Side-chain swaps in a nanobody against a putative carbonic anhydrase/acetyltransferase

The target is a putative carbonic anhydrase/acetyltransferase of the isoleucine patch superfamily, from Nitrososphaerota.

Target sequence, possibly one domain of the protein: MITGFNGITPQIPSSTYVAHSADVIGNVVLGNDVSVWHNSVIRGDFNSIVVEDSSNIQDNSVLHVDSNEPLHIGTNTTIGHGCIIHGCTIGNSCLIGMGSLIMNRAMIGSNCIIGAGTLITQDTKIPDNSIVLGRPGKISKQISQSDLEYINSNAKAYVALKNKYLNQ

Starting nanobody, numbered sequentially along the chain: EVQLVESGGGVVQPGGSLRLSCAASGFSVSNYALYWYRQAAGIERELIAAILSSGYTGYVDSVKGRFTISRDNSENTMYLQMNSLRAEDTGLYYCATYVRTSGGYWERYWGQGTLVTVSS

Predicted structure:
């Protein structure tokens, strides 16, 4: 369901796909070629949520905010299945592995991989080109060229896939 | 150093028009999403208009069809053209952005605000 809150309705371009079972609520701006997959919740009530172009929010993920902690996700970024992304900033061309938890005021740069099941605690800063693993997350190594290719190819695959869903 | 400076606020009659400017320094407006927020008395700041890095624009329902967000890359400036102004448009108007810092993080930046008063 795409639903307003306090007179503010989500801004969703025609190129962006939102699955029928996903909930997008309130002060949310989705960019072009974004996809929001089944049973995900994007709730911009306490603050705003912005997801920039060509990013994908995979099944059962939660994007939420607090009064002073809005959420911003850059371009070409993948939020894997079952993630909880809360009041933080994530840059461009990231892959957030399934089941990850990213807490308030975390700041993640661009070209990062956050491994599956990783916990990024409040106020954690992850610079560009990092691979982060664990609970709590620790920088394990830097992104390789093949990692970058994987990140970008995954984002492109989801754009192509959502186009098929939009054309049904 | 990232800075945003709003200008163009003032007093205007209902039905009038105003253009707000947000001059940016320390980054290129063409590469980042840019936002206008409005704060009426006794209310928290609310996002009212956005222009994303792709050029896609979004507006809250109360300003759709009346306000137009735009940017001029050659002047490194964002604008909000406000037409058919109403008393309820009165408030402080802030521009904002998220910019990648030299440290590789994305941070939110605000201008200081410009006051718009719509009164007869």
């Amino acid at each position: 369901m795409i639903t307003g809150f306090n007179g503010i309705t989500p801004q969703i371009p025609s190129s962006t796909y939102v699955a029928h079972s996903a909930d997008v609520i309130g002060n949310v701006v989705l960019g072009n070629d974004v996809s929001v997959w089944h049973n995900s919740v994007i709730r911009g009530d306490f603050n705003s949520i912005v997801v920039e172009d060509s990013s994908n929010i995979q099944d059962n993920s939660v994007l939420h905010v607090d009064s002073n902690e809005p959420l911003h996700i850059g371009t070409n970024t993948t939020i894997g299945h079952g993630c909880i992304i809360h009041g933080c900033t994530i840059g461009n061309s990231c892959l957030i592995g399934m089941g990850s938890l990213i807490m308030n005021r975390a700041m993640i740069g661009s070209n990062c991989i956050i491994g599956a099941g990783t916990l990024i605690t409040q106020d954690t800063k992850i610079p560009d080109n990092s691979i982060v693993l664990g609970r709590p997350g620790k920088i394990s190594k830097q992104i390789s060229q093949s990692d970058l290719e994987y990140i970008n190819s995954n984002a492109k695959a989801y754009v192509a896939l959502k186009n098929k869903y939009l054309n049904q | 150093e990232v800075q945003l400076v709003e200008s163009g606020g003032g007093v205007v009659q209902p039905g009038g028009s105003l253009r707000l400017s947000c001059a940016a320094s320390g980054f290129s407006v063409s590469n980042y999403a840019l936002y206008w927020y409005r704060q009426a008395a006794g209310i928290e700041r609310e996002l009212i208009a956005a222009i994303l890095s792709s050029g896609y624009t979004g507006y809250v329902d109360s300003v759709k069809g009346r306000f137009t967000i735009s940017r001029d890359n050659s002047e490194n400036t964002m604008y909000l053209q406000m037409n058919s102004l109403r008393a309820e448009d009165t408030g402080l108007y802030y521009c904002a952005t998220y910019v990648r810092t030299s440290g590789g993080y994305w941070e939110r930046y605000w201008g200081q605000g410009t006051l718009v008063t719509v009164s007869s």

Every structure and binding outcome here is computed, and none comes from a measurement.

Should Y56P go into the affinity-maturation round? No; it is predicted to undermine binding severely, so the starting nanobody remains the baseline. Binder Y56, in CDR2, rests against target P13, whereas the proline design cannot be placed reliably on the target. Proline restricts the backbone and removes its amide hydrogen, which may distort this stretch of CDR2.

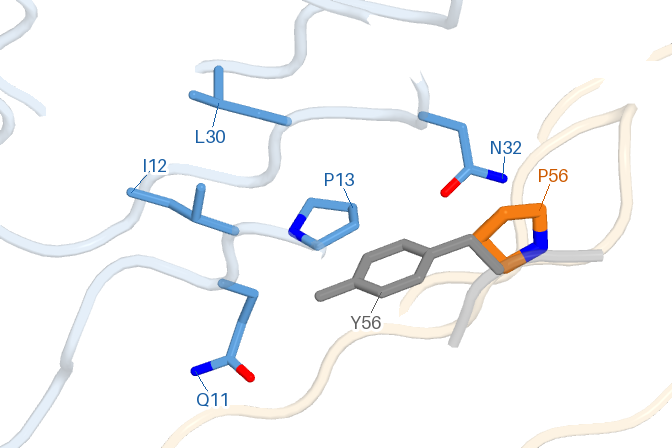
Y56P is shown with the old side chain in gray, the new one in orange and target Q11, I12, P13, L30 and N32 in blue. Each close-up shows one of several predicted models, with close polar atoms joined by dashes; the text counts only contacts that most of the models share.

How does the A33H design compare with the baseline in predicted affinity? It falls far short and is dropped. Binder A33, in CDR1, only grazes target E52, and with histidine no convincing bound arrangement emerges. A ring may need more room than this position offers.

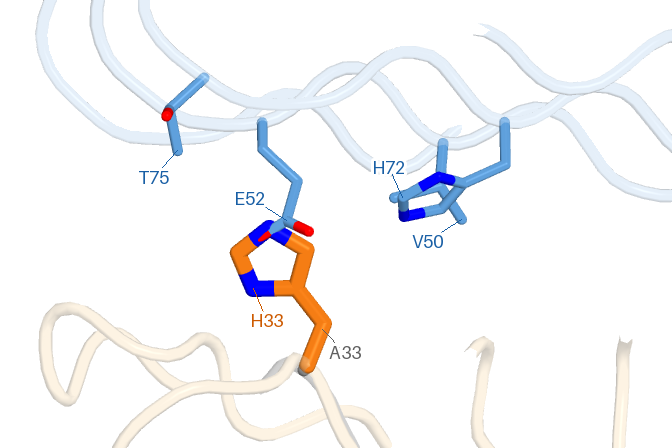
A33H is overlaid on the baseline pose near target V50, E52, H72 and T75.

Is G58N expected to bind better or worse than the baseline? Neither; it is about the same, and glycine stays. Binder G58, in CDR2, scarcely reaches target Q11, while asparagine lies against both Q11 and V29. The cost of partly burying a polar amide may cancel the benefit of the added contact.

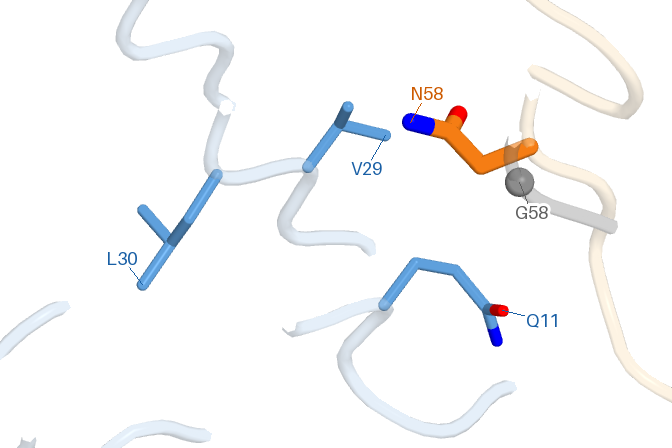
G58N is shown beside target Q11, V29 and L30.

Would E107K make a stronger or weaker binder? Stronger, by prediction, and this design becomes the baseline. Both side chains at this CDR3 position lean on target M107. Elsewhere, binder L52 gains contact with target E52, and binder R108 forms a hydrogen bond to the backbone of target N68. A positive charge may suit a site that includes several acidic residues, although the lysine makes no salt bridge.

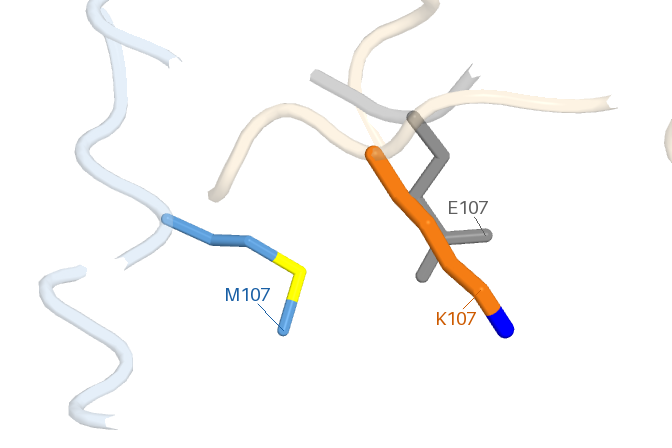
E107K is shown beside target M107.

Does Y98K belong in the maturation round? No; it is expected to damage binding badly. Binder Y98, in CDR3, sits against target H72 and T89, and the lysine design has no dependable placement. A plausible reason is that this patch would bury the charge without supplying a partner for it.

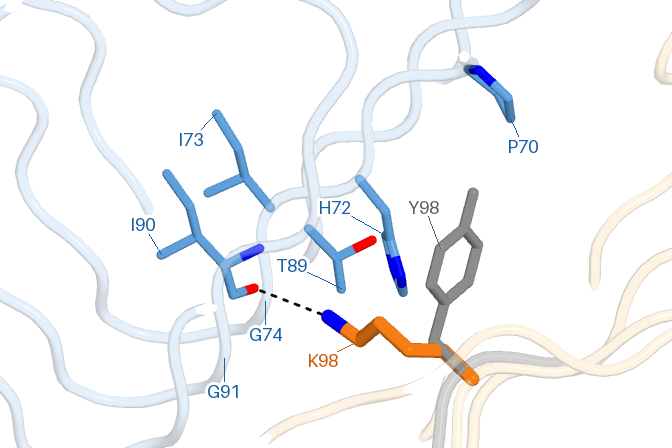
Y98K is shown among target residues including P70, H72 and T89.

Where does G104Y stand against the baseline in computed affinity? It falls short and is set aside. Binder G104, in CDR3, shares a backbone-to-backbone hydrogen bond with target D128, but tyrosine merely brushes that residue. Binder L52, K107 and R108 also lose their respective contacts with target E52, M107 and N68. The loop may rely on a shape that glycine adopts most easily.

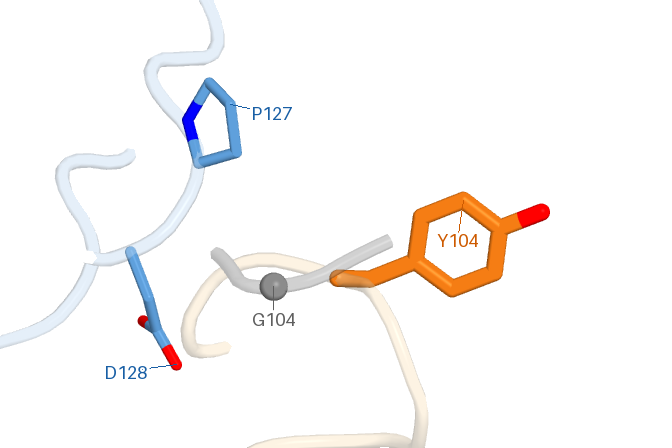
G104Y is shown beside target P127 and D128.

For someone ordering designs, is Y56R predicted to bind better or worse than the baseline? About the same, so tyrosine stays. Arginine preserves the contact with target P13, reaches G31 and hydrogen-bonds to the target backbone at Q11 and L30. These additions may be offset by the cost of immobilizing a long, flexible side chain.

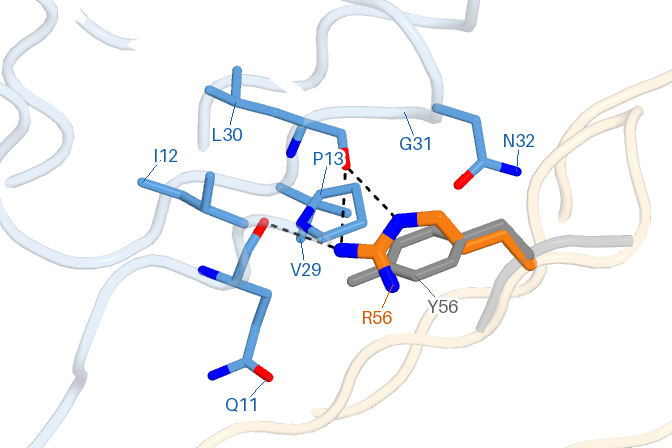
Y56R is shown among target residues including Q11, P13, L30 and G31.

If Y56I were made, would the modelled binder be stronger or weaker? Neither; it is comparable, and the baseline holds. Isoleucine trades the tyrosine's contact with target P13 for G31 and N32, while binder L52 loses touch with target E52. Binder position 56 appears to accept quite different side chains, which supports a backbone explanation for the proline result.

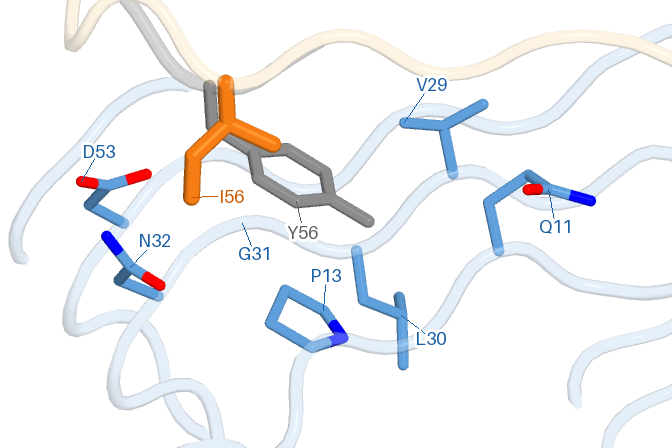
Y56I is shown among target residues including P13, G31 and N32.

Should W106M join the maturation round? It is optional; predicted binding is essentially unaffected, and tryptophan is retained. Binder W106, in CDR3, covers target G91, N92 and G109 and hydrogen-bonds to S110. Methionine settles against target T89 instead, and target E52 loses its contact with binder L52 and its hydrogen bond to the backbone of binder S53. The contacts do not explain why these losses cost so little.

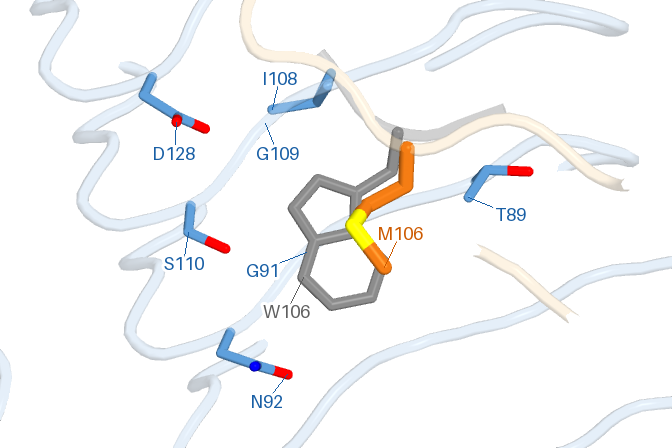
W106M is shown among target residues including T89, G91, N92, G109 and S110.

How does G104S measure up to the baseline in predicted affinity? It falls far below and is dropped. Serine keeps the glycine's backbone hydrogen bond with target D128 and adds packing against P127 and D128. However, binder L52, D61 and R108 lose interactions with target E52, T9 and N68, respectively. Both replacements point to a need for glycine's backbone freedom, though it is unclear why serine fares worse than tyrosine.

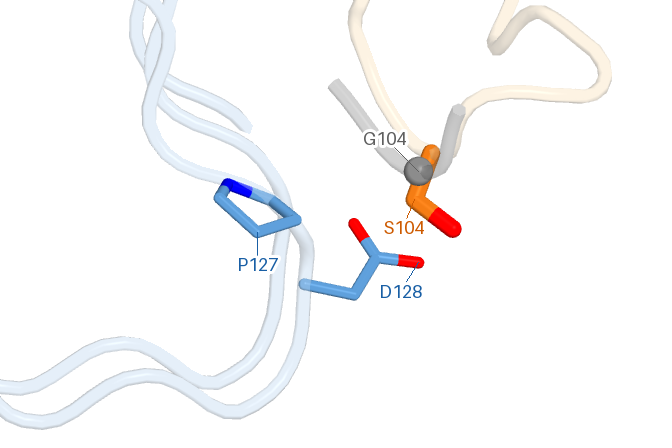
G104S is shown beside target P127 and D128.

Is L52Q expected to bind better or worse than the baseline? Much worse, so leucine stays. Binder L52, in CDR2, lies against target E52 in the baseline and against V29 in the starting complex. With glutamine, the prediction finds no trustworthy binding mode. A polar amide may be a poor substitute for leucine's nonpolar packing surface.

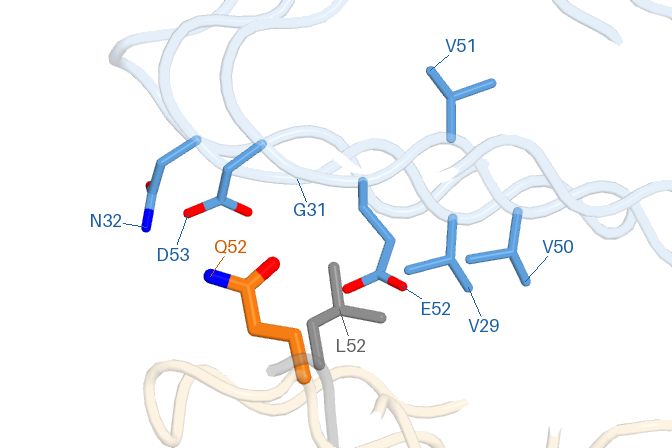
L52Q is overlaid on the baseline pose near target residues including V29, V50 and E52.

Would G58A give a stronger or weaker binder? Much stronger in the prediction, and it joins E107K in the baseline. Where glycine hardly meets target Q11, the alanine methyl nestles against Q11 and V29. Binder Y56 also gains contact with target G31, while binder V60 leaves target I8. Asparagine reaches the same target residues without benefit, so the gain probably comes from filling the gap with something small and nonpolar.

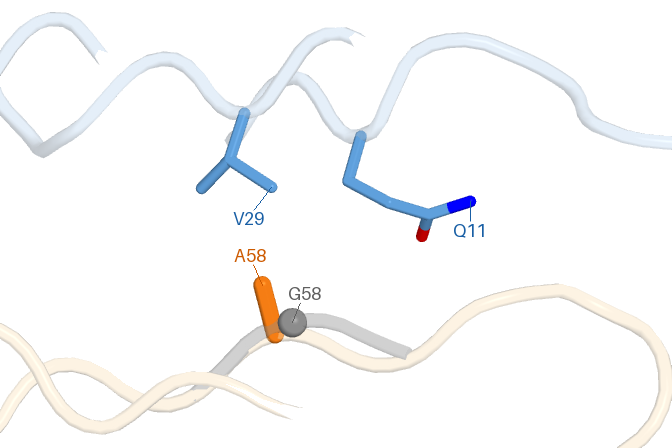
G58A is shown beside target Q11 and V29.

Is A33Y worth including in the maturation round? No; it is predicted to weaken binding sharply. Alanine lightly touches target E52 and H72, whereas tyrosine presses on E52 and T75 and hydrogen-bonds to the backbone and side chain of D53. In exchange, binder S53 loses its hydrogen bonds to target E52, and binder Y56 parts from target G31. As with histidine, bulk seems the likely problem, here apparently disturbing CDR2.

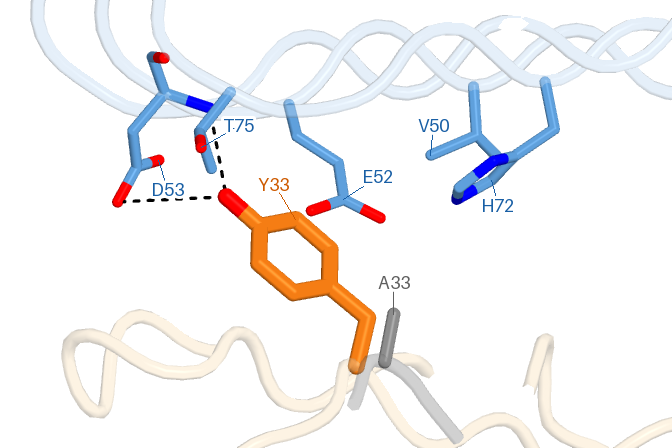
A33Y is shown among target V50, E52, D53, H72 and T75.

How does Y105E compare with the baseline in modelled affinity? It trails by a wide margin and is not kept. Binder Y105, in CDR3, lies against target K125 and I126. Glutamate forms a salt bridge with K125 but gives up I126. Binder R108 also loses its bond to target N68, although binder V60 regains target I8. The charge pair apparently cannot replace the ring's broad packing.

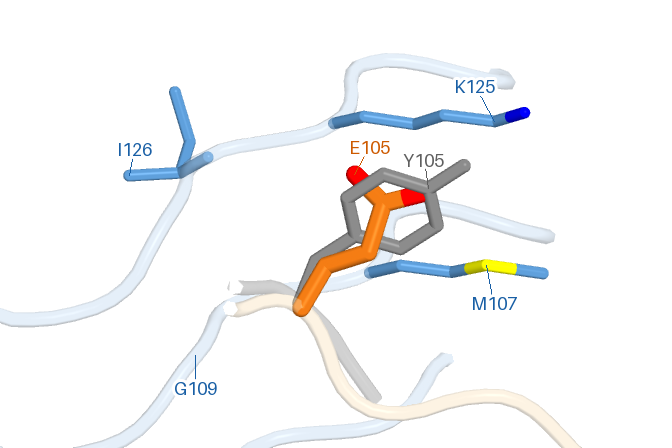
Y105E is shown among target M107, G109, K125 and I126.

If Y98T were ordered, should one expect better or worse binding than the baseline? Far better, according to the prediction, and the swap is carried forward. Threonine keeps the tyrosine's contacts with target H72 and T89, and the backbone of binder W106 gains a hydrogen bond to T89. Binder Y35, L52 and R108 lose interactions with target H72, E52 and N68, respectively, so the contacts alone do not explain the size of the gain. A compact, uncharged residue may let CDR3 seat better than tyrosine or lysine allows.

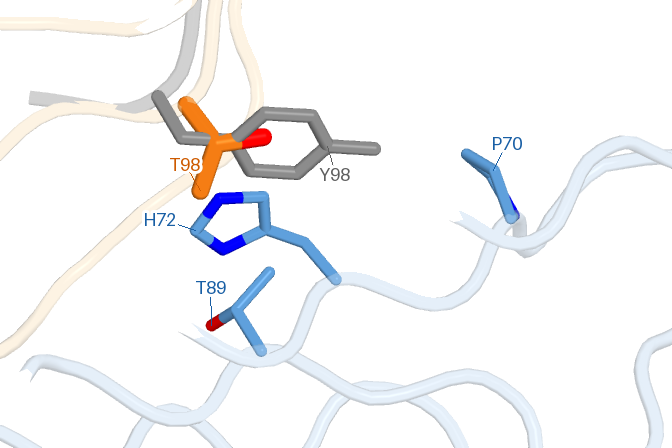
Y98T is shown beside target P70, H72 and T89.

With K107Y, would the binder be stronger or weaker? Weaker, as computed, so lysine stays. Lysine rests on target M107, while tyrosine turns to K125. Binder L52, V60 and D61 gain interactions elsewhere, but binder T98 and W106 lose target H72, and binder Y105 loses target M107. Looser CDR3 packing, perhaps together with the lost positive charge, seems to outweigh the gains.

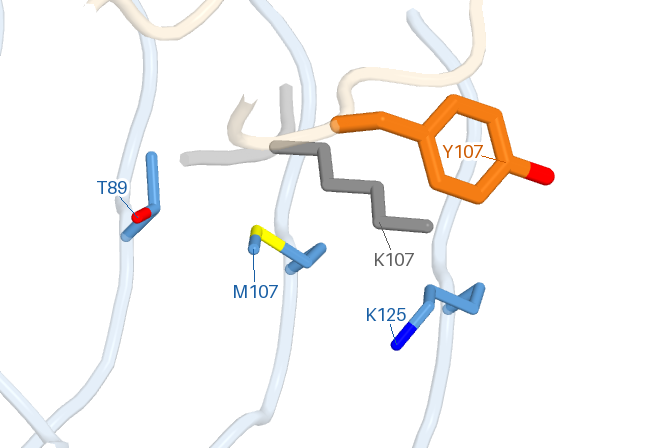
K107Y is shown beside target T89, M107 and K125.

The best design overall carries G58A, Y98T and E107K. Its interface is modelled with confidence, and it is predicted to bind far better than the starting nanobody.

Final sequence: EVQLVESGGGVVQPGGSLRLSCAASGFSVSNYALYWYRQAAGIERELIAAILSSGYTAYVDSVKGRFTISRDNSENTMYLQMNSLRAEDTGLYYCATTVRTSGGYWKRYWGQGTLVTVSS

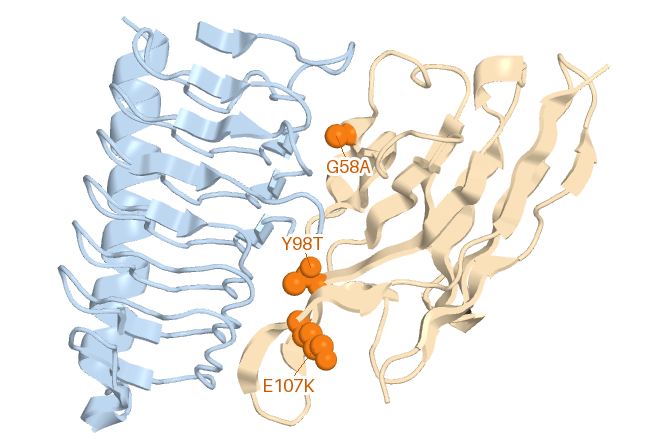
The final complex is shown with the target in pale blue, the binder in pale orange and the G58A, Y98T and E107K side chains as orange spheres.

Against this target, the predictions favor an interface shared among CDR2, CDR3 and the framework. In CDR2, they favor nonpolar L52 against target V29 and a small alanine at 58 against target Q11 and V29, with binder S53 and S54 hydrogen-bonding to target E52 and D53. Binder position 56 accepts tyrosine, arginine or isoleucine. Binder Y35, in CDR1, meets target V50, and framework residues Y37, E46 and D61 meet target S48, I8 and T9, though no swap tests these or the serines.

In CDR3, the predictions favor compact threonine at 98 against target H72 and T89, glycine at 104 bonded to the backbone of target D128, tyrosine at 105 over target M107 and K125, and lysine at 107. Tryptophan or methionine serves at 106, and the untested binder R100 forms a salt bridge with target D128. The binder substitutions to avoid, by prediction, are rings at 33, glutamine at 52, proline at 56, lysine at 98, added side chains at 104, glutamate at 105, and glutamate or tyrosine at 107.